Designing a minibinder for ribosomal RNA small subunit methyltransferase G

The target is ribosomal RNA small subunit methyltransferase G from Planctomycetota.

Target sequence: MPIPEAARAALTRLELGVPDAALETLDAYLHRLLEVNQRMNLTAVREHDAAWLRLLVDALTALPGLPGAGADAGELPTGVIDVGSGGGLPGIPLAITRPDLSFTLLEATGKKARFLEETAAALGLANVAVLNARAETAGRDPALRERYGLAVSRAVGPMPVILELTLPLVAVGGRSLCMKGPRAEQELRDSGEALHRLGAGEVAVFDAYPEGFGNDLVVVSVVKASATPKKYPRAPGMPKAEPL

Starting binder sequence: MEEEEEIKIFLRSVILHRKSINKAKKSGIYRRVRHIPVEKLYSSGGSPFEFKSYEEFAEKLEEIVEETDDEEEREEKLEELIDEVLEKFKEEEE

Co-folded model of the target and the binder:
């Protein structure tokens, strides 16, 4: 019931602008996730207070990377796709906090997709749709390919894999926003071929937390500079088996 | 030509990206931003955009995005910057 003091302090110090009403919904989401996690292993984090910090606050550090209300969004599609959503991270916390944006939660596993659908319905999230499909299949579907202004992802894999699974879904001028650990910059230095082949442009890396928080999570922003060739994404399984 | 158009599209993608970055920086939590230089991203793959002055372009772009509040004035300056880069690119090809 009560939000952990450490999580509340972190949200205040980070100045993320999370309204009090969203905190109740975020806590309700977390309870659902942890209950189902006993059966589905959606996350290694099992304790409520640790999950608030390690799952919810981490996910919410992506908020500054999302499109603003009305400012620079007029020319791009406004939809956000969470690629490999799993238990709904970061997609559901972001959707709870930004009800003005539409979110598609892309998840290949039927059981996980059903959890996402049931959870979005239970929480009353009118801005969430769940797509039970492989990212490789979605990226080849003309109804979805290059139709999103922003792709978000967490825990998908190394950068070349993330790029191949996300960029085909992003419209030219849009972005892939990837939540990564501290080795992201090393992975990016090894990702030149993937970046080039997939239509990527500029890359930026943000520290998700200020110094002194003891959390070295980063957010990688990759702009889509040109259309991805129809050759990509490759067949299901190939991006992970043989990364670009 | 097609090469000129590809460069325009690329430059506009950088502009859109830096606008998004600037908005994120003003939120207060994204205080440290590191840009990965374009030449490091494309050096191994035959990049179509080898700019002698990319760093100069990026610096001017950041100044325009951060310091120009009026949308019409900002867009005019950004179009002028694109034209400068295209002219310089044409001179470098000769």
């Amino acid at each position: 019931m009560p939000i952990p003091e450490a999580a509340r302090a972190a949200l205040t110090r980070l100045e993320l602008g999370v309204p009090d009403a969203a905190l109740e919904t975020l806590d309700a989401y977390l309870h659902r996730l942890l209950e189902v996690n006993q059966r589905m292993n959606l996350t290694a984090v099992r304790e409520h207070d640790a999950a608030w910090l390690r799952l919810l606050v981490d996910a919410l550090t992506a908020l500054p990377g999302l499109p603003g209300a009305g400012a620079d969004a007029g020319e791009l599609p406004t939809g956000v796709i969470d690629v490999g959503s799993g238990g709904g991270l970061p997609g559901i916390p972001l959707a709870i906090t930004r009800p003005d944006l539409s979110f598609t939660l892309l998840e290949a596993t039927g059981k996980k997709a059903r959890f996402l659908e049931e959870t979005a319905a239970a929480l009353g999230l009118a801005n969430v749709a769940v797509l039970n499909a492989r990212a490789e299949t979605a990226g080849r579907d003309p109804a979805l390919r290059e139709r999103y202004g922003l792709a978000v992802s967490r825990a998908v894999g190394p950068m070349p894999v993330i790029l191949e699974l996300t960029l085909p879904l992003v419209a030219v001028g849009g972005r892939s926003l990837c939540m990564k650990g501290p080795r992201a910059e090393q992975e990016l230095r090894d990702s030149g071929e993937a970046l080039h082949r997939l239509g990527a442009g500029e890359v930026a890396v943000f520290d998700a937390y200020p110094e002194g928080f003891g959390n070295d999570l980063v957010v990688v922003s990759v702009v889509k500079a040109s259309a991805t060739p129809k050759k990509y994404p490759r067949a299901p399984g190939m991006p992970k088996a043989e990364p670009l | 030509m097609e090469e000129e158009e590809e460069i325009k599209i690329f430059l506009r993608s950088v502009i859109l990206h830096r606008k998004s970055i600037n908005k994120a920086k003003k939120s207060g939590i994204y205080r440290r931003v590191r840009h990965i230089p374009v030449e490091k991203l494309y050096s191994s793959g035959g990049s179509p955009f080898e700019f002698k002055s990319y760093e100069e372009f990026a610096e001017k772009l950041e100044e325009i995005v951060e310091e120009t509040d009026d949308e019409e004035e900002r867009e005019e300056k950004l179009e002028e910057l694109i034209d400068e880069v295209l002219e310089k690119f044409k001179e470098e090809e000769e």

Every structure and every effect on binding described here is predicted by computation, not measured.

Problem: In the binder's first helix, Ser20 rests against the target's Arg175. What follows from changing serine 20 to phenylalanine?

Solution: Predicted affinity increases, and this variant becomes the best design so far. Phe20 keeps the contact with Arg175 and also reaches the target's Gly65 and Phe206. The ring probably covers surface that serine is too small to bury.

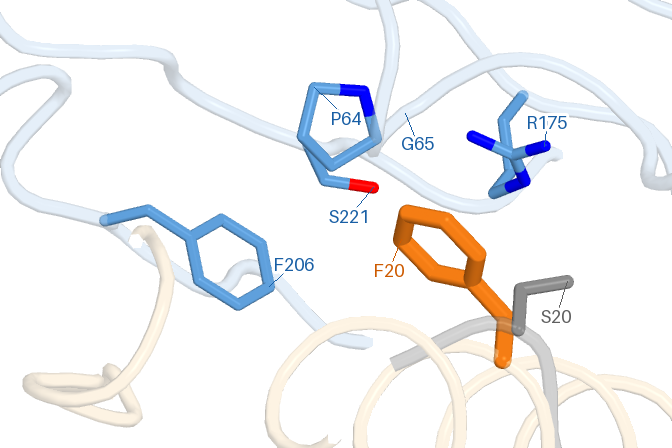
Serine 20 to phenylalanine near the target's Gly65, Arg175 and Phe206, with the old side chain gray, the new one orange and target residues blue. In every panel, a dashed line is a polar contact in that particular model; the description keeps to bonds found in a majority of the models.

Problem: The binder's Ala24, in the same helix, touches the target's Phe206. Its strand residue Arg32 holds the target's Asp207 through a salt bridge and a backbone hydrogen bond. How do alanine 24 to glycine and arginine 32 to methionine fare together?

Solution: Computed binding goes down, so neither is kept. Gly24 has no lasting contact, and Met32 retains only the backbone bond. Lost packing, a more flexible helix or the missing polar partner for Asp207 could each contribute.

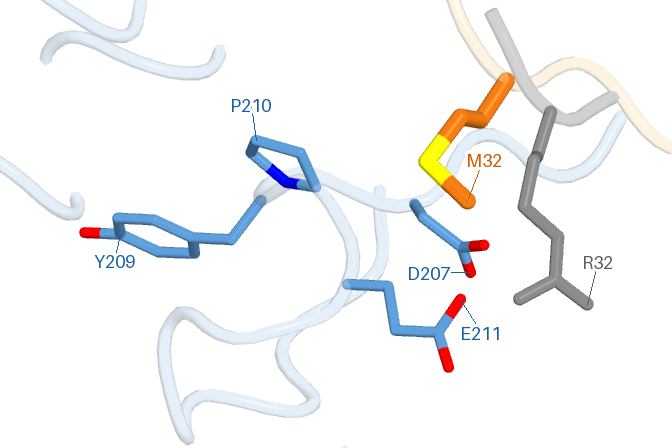
Arginine 32 to methionine beside the target's Asp207.

Problem: On the binder's first helix, Arg18 forms a salt bridge with the target's Glu202, and Ser27 leans on the target's Pro64. What happens with arginine 18 to methionine plus serine 27 to asparagine?

Solution: The pair decreases predicted affinity and is dropped. Met18 makes no consistent contact, while Asn27 only grazes the target's Glu15. Losing the charge pair is a plausible cause, though the mutations are not tested apart.

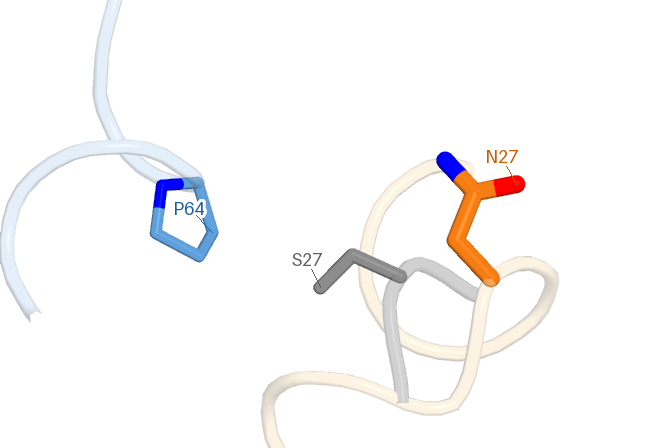
Serine 27 to asparagine near the target's Pro64.

Problem: The binder's helical Ser13 sits against the target's Ala225, and its loop residue Pro48 just brushes the target's His196. What comes of serine 13 to alanine with proline 48 to glycine?

Solution: Computed binding goes up by a large margin, and both mutations are carried forward. Ala13 still meets Ala225, Gly48 makes no lasting contact, and the binder's Ile36 gains packing with the target's Glu185 and Val205. Alanine may suit the helix and its nonpolar neighbor, or glycine may let the loop settle differently. Neither can take sole credit.

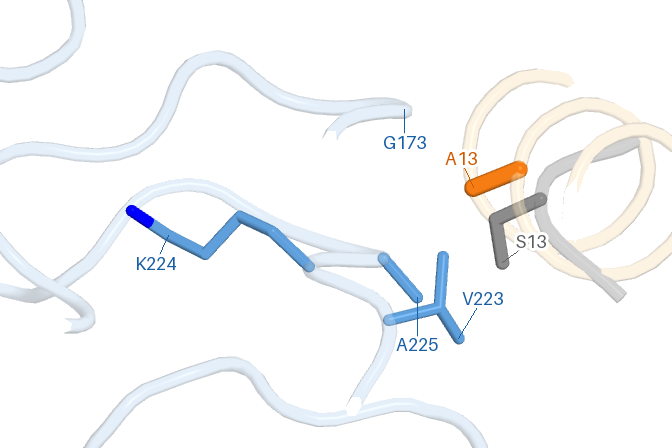
Serine 13 to alanine near the target's Gly173, Val223 and Ala225.

Problem: The binder's Phe10, in the first helix, lies on the target's Gly201 and Ala225. Its strand residue Arg34 forms salt bridges to the target's Glu185 and Asp207 and a backbone bond to Val205. What do phenylalanine 10 to tyrosine and arginine 34 to lysine do?

Solution: Predicted affinity decreases, and the best design so far stands. Tyr10 adds a hydrogen bond to the backbone of Gly201, but Lys34 loses Asp207, and the binder's Ile36 loses its recent packing. Lysine's compact charged tip may bridge acidic groups less well than arginine's broad one.

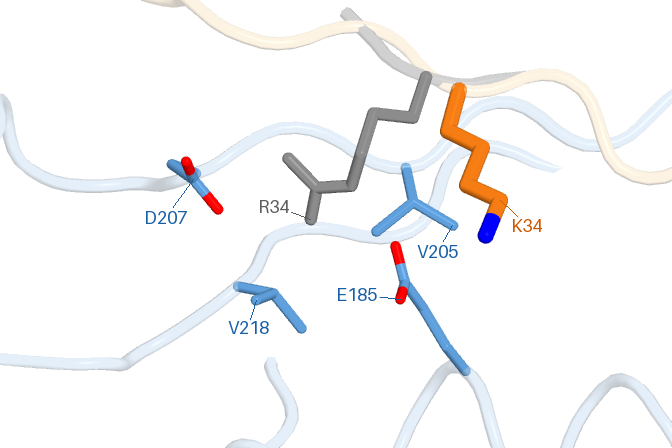
Arginine 34 to lysine near the target's Glu185, Val205 and Asp207.

Problem: The binder's loop residue Ile29 nestles against the target's Leu16 and Pro64. Tyr54, in the binder's second helix, hydrogen bonds to the target's Glu202. What is the effect of isoleucine 29 to lysine with tyrosine 54 to phenylalanine?

Solution: Down goes computed binding, and the variant is set aside. Lys29 keeps Pro64 but loses Leu16, and Phe54 has no hydroxyl to offer Glu202. Either loss could matter.

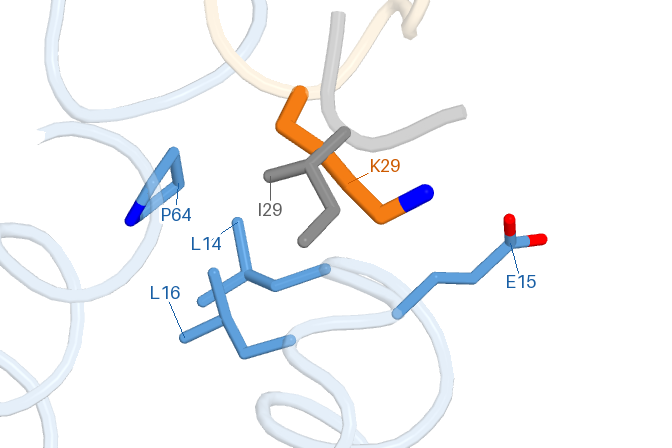
Isoleucine 29 to lysine near the target's Leu14, Leu16 and Pro64.

Problem: What does tyrosine 54 to phenylalanine do alone, at the binder position that hydrogen bonds to the target's Glu202?

Solution: Predicted affinity is essentially unchanged, and Tyr54 stays. The bond disappears at little apparent cost. This points to Lys29 as the liability in the previous variant, probably because a charge suits that nonpolar patch poorly.

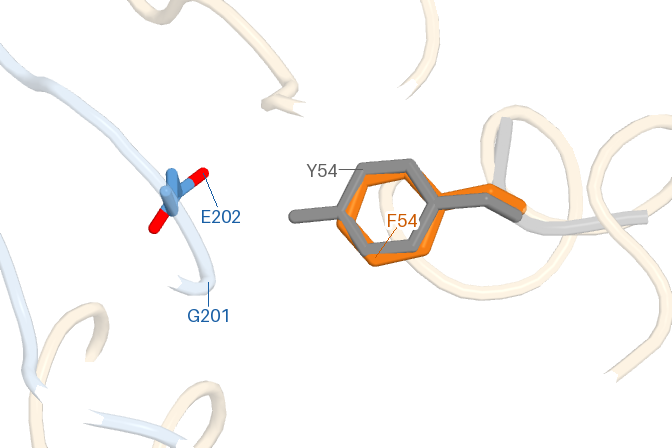
Tyrosine 54 to phenylalanine near the target's Gly201 and Glu202.

Problem: In the binder's first helix, Ile9 skims the target's Val172 and Ala225, while Phe20 covers its Gly65, Arg175 and Phe206. How does isoleucine 9 to leucine with phenylalanine 20 to glutamine compare?

Solution: Computed binding goes down, and both are discarded. Leu9 is as peripheral as isoleucine, but Gln20 merely brushes the target's Leu66, Pro67 and Arg175. Losing the ring is the likelier cause, consistent with its earlier advantage over serine.

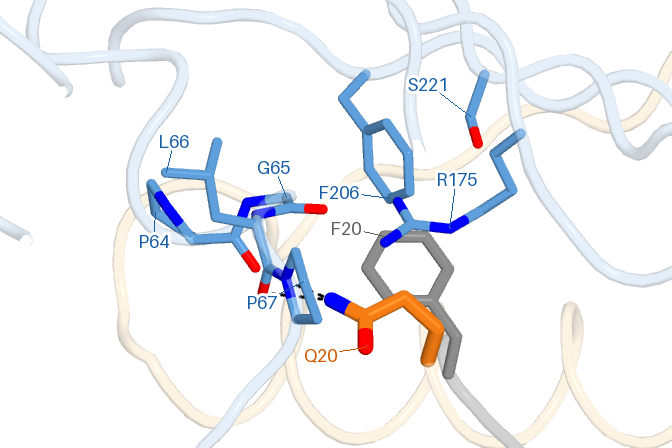
Phenylalanine 20 to glutamine near the target's Gly65, Pro67, Arg175 and Phe206.

Problem: The binder's strand residue Val33 touches the target's Phe206, and its loop residue Val38 touches the target's Leu195. What results from valine 33 to methionine and valine 38 to tryptophan?

Solution: Predicted affinity decreases sharply, so both valines remain. Met33 still meets Phe206, but Trp38 contacts the target's Gly201 instead of Leu195. The binder's Ile36 also loses the target's Leu188 and Val203. The bulky ring may dislodge the loop, although methionine could also weaken the strand.

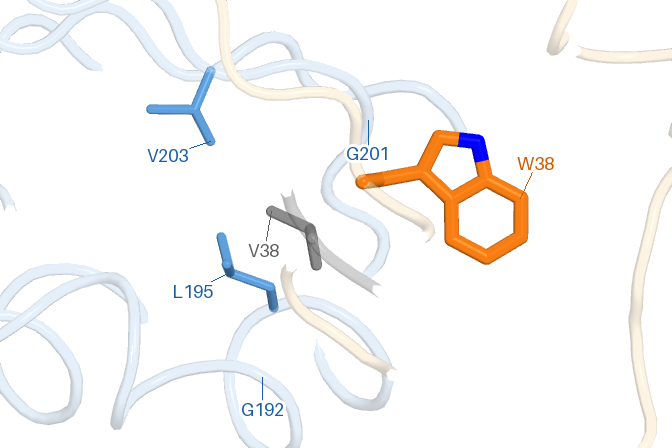
Valine 38 to tryptophan near the target's Leu195, Gly201 and Val203.

Problem: On the binder's strand, Arg32 has its salt bridge and backbone bond to the target's Asp207, while His35 lightly touches the target's Glu202, Val203 and Ala204. What about arginine 32 to asparagine with histidine 35 to leucine?

Solution: Computed binding goes up, making this the best design so far. Asn32 keeps the backbone bond, packs against Asp207 and hydrogen bonds to it in place of the salt bridge. Leu35 settles onto Glu202 and Ala204. Either may tighten the fit between the strands, and a positive charge at position 32 seems unnecessary.

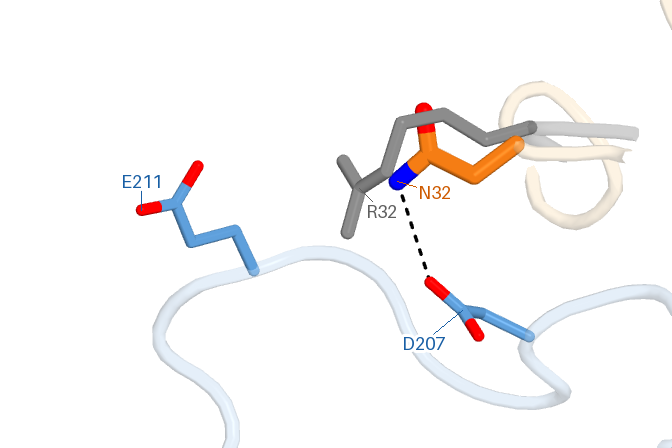
Arginine 32 to asparagine near the target's Asp207 and Glu211.

Problem: The binder's helical His17 lies against the target's Arg175 and Val223 and hydrogen bonds to its Glu202 and Ser221. What happens on changing histidine 17 to phenylalanine?

Solution: With this mutation predicted affinity decreases, and His17 is retained. Phe17 extends its packing to the target's Val203 and Ala204 but makes no hydrogen bonds. Extra contact apparently cannot make up for covering polar groups without pairing with them.

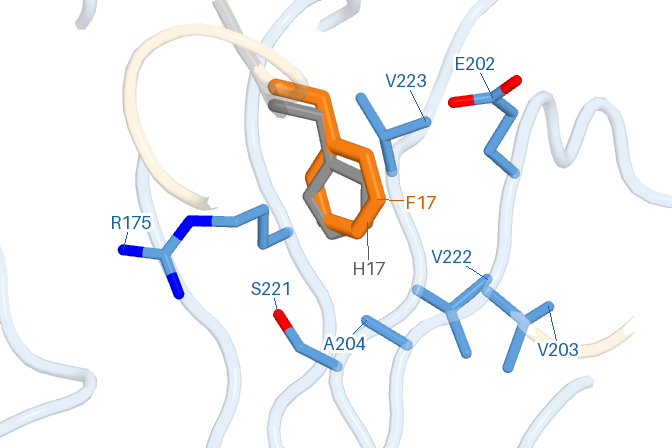
Histidine 17 to phenylalanine near the target's Arg175, Glu202, Ser221 and Val223.

Problem: The binder's Ile29 now contacts the target's Leu14, Leu16, Thr61 and Pro64, and its Arg34 pairs with the target's Glu185 and the Val205 backbone. How do isoleucine 29 to lysine and arginine 34 to lysine do together?

Solution: Computed binding goes down, and neither is adopted. Lys29 keeps Pro64 and hydrogen bonds to the backbone of the target's Glu15, but leaves the leucines and Thr61. Lys34 keeps the salt bridge and backbone bond, while the binder's Asn32 loses its backbone bond to the target's Asp207. Lost nonpolar packing at position 29 is again a likely contributor.

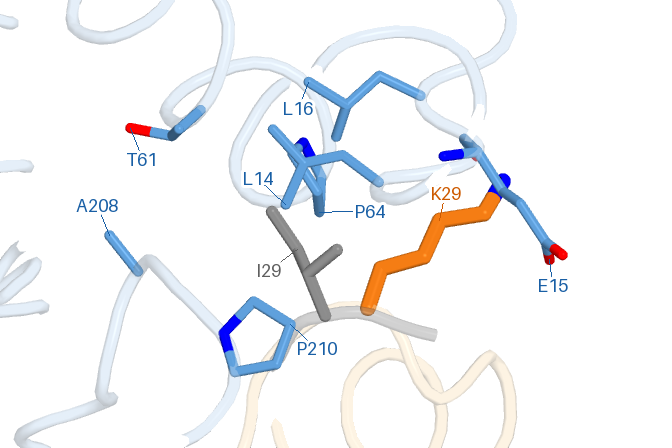
Isoleucine 29 to lysine near the target's Leu14, Glu15, Leu16 and Pro64.

Problem: The binder's loop residue Tyr30 hydrogen bonds to the backbone of the target's Thr61 and fits against its Pro64, Phe206 and Val219. What follows from tyrosine 30 to tryptophan along with arginine 34 to lysine, beside the target's Glu185?

Solution: The result is a decrease in predicted affinity, so the variant is not kept. Trp30 preserves the hydrogen bond and adds the target's Ala62, Gly65 and Leu177, while Lys34 matches arginine's contacts. The contacts do not explain the decline. Every variant with Lys34 has fared worse, but none tests it alone.

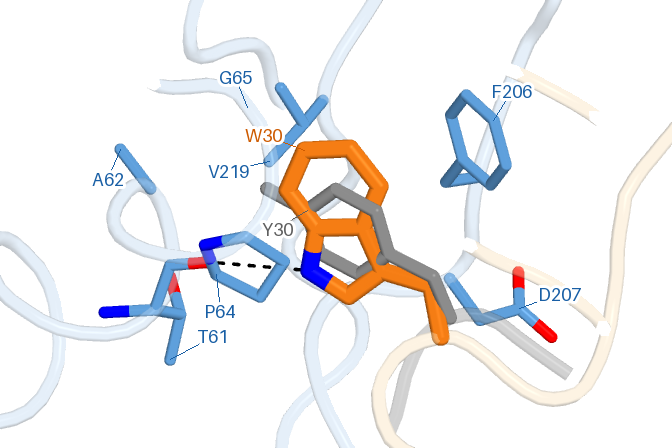
Tyrosine 30 to tryptophan near the target's Thr61, Pro64, Phe206 and Val219.

Problem: The binder's helical Ala13 rests on the target's Ala225. What is the effect of alanine 13 to leucine?

Solution: Computed binding goes down steeply, and alanine stays. Leu13 additionally reaches the target's Gly173, but the binder's His17 loses its packing against the target's Ser221. The gap probably suits only a small side chain, with leucine nudging the helix out of place.

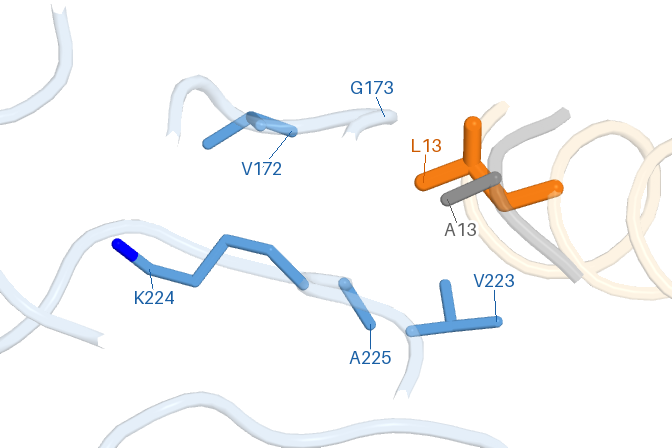
Alanine 13 to leucine near the target's Gly173, Val223 and Ala225.

Problem: Leu16, in the binder's first helix, grazes the target's Asp72, Leu76 and Gly173. What does leucine 16 to arginine do?

Solution: Predicted affinity holds about level, and the mutation is not carried forward. Arg16 forms salt bridges with the target's Asp72 and Glu75 and lies against Leu76. At the rim of the interface, such pairs may only repay the cost of shedding water and fixing a flexible side chain.

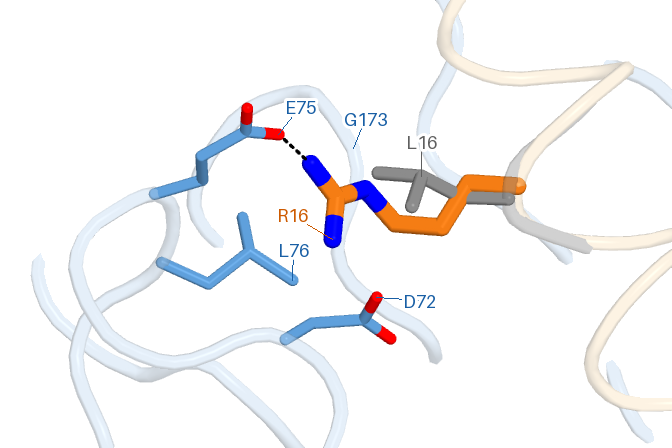
Leucine 16 to arginine near the target's Asp72, Glu75 and Leu76.

Problem: In the binder's loops, Tyr30 sits among the target's Thr61, Pro64, Phe206 and Val219, and Val38 touches the target's Leu195. What comes of tyrosine 30 to glycine with valine 38 to threonine?

Solution: Computed binding goes down a long way, and both are dropped. Thr38 still meets Leu195, but Gly30 has no lasting contact, and the binder's Ile21 and Ala24 lose the target's Phe206. Removing the ring probably undoes a whole cluster of packing, though threonine's share is unknown.

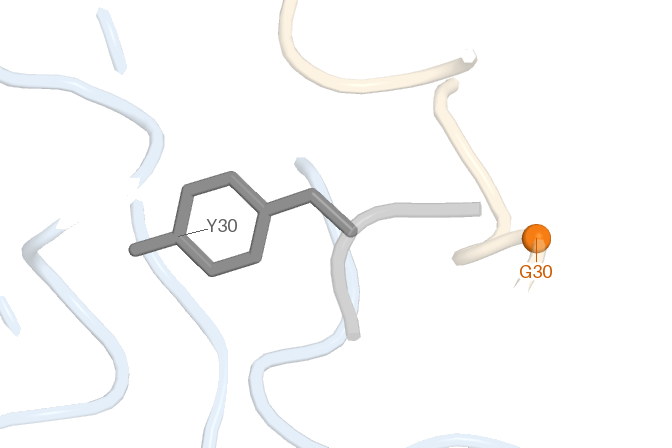
Tyrosine 30 to glycine, with the old binder laid onto the new pose and no target residue near enough to draw.

The best design overall carries serine 13 to alanine, serine 20 to phenylalanine, arginine 32 to asparagine, histidine 35 to leucine and proline 48 to glycine. Its predicted affinity is far above that of the start, and its interface is modelled with confidence.

Final binder sequence: MEEEEEIKIFLRAVILHRKFINKAKKSGIYRNVRLIPVEKLYSSGGSGFEFKSYEEFAEKLEEIVEETDDEEEREEKLEELIDEVLEKFKEEEE

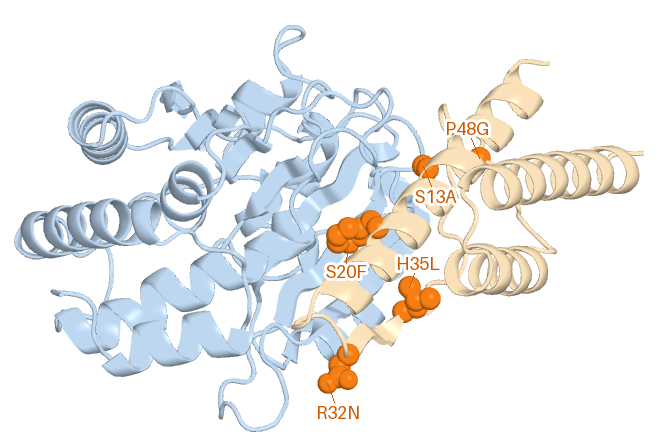
The final complex, with the target pale blue, the binder pale orange and side chains that differ from the start as orange spheres.

The predictions favor a binder that lays a helix and a strand against the target's strand from Glu202 to Asp207. On the binder's helix, they favor a small residue at 13, an aromatic ring at 20 and a histidine at 17 that hydrogen bonds to the target's Glu202 and Ser221. Evidence from paired mutations supports nonpolar Ile29 and aromatic Tyr30 around the target's Pro64, and Arg18 opposite its Glu202.

Along the binder's strand and the following loop, the favored design makes backbone bonds to the target's Val203, Val205 and Asp207. It uses polar Asn32, positively charged Arg34 and nonpolar Val33, Leu35, Ile36 and Val38, though none of these is tested alone.

The predictions argue against bulk at binder position 13 and perhaps 38, a purely nonpolar ring at 17, lysine at 29 and possibly 34, and removing the ring at 20 or 30. Salt bridges from position 16 and the hydroxyl at 54 make little computed difference.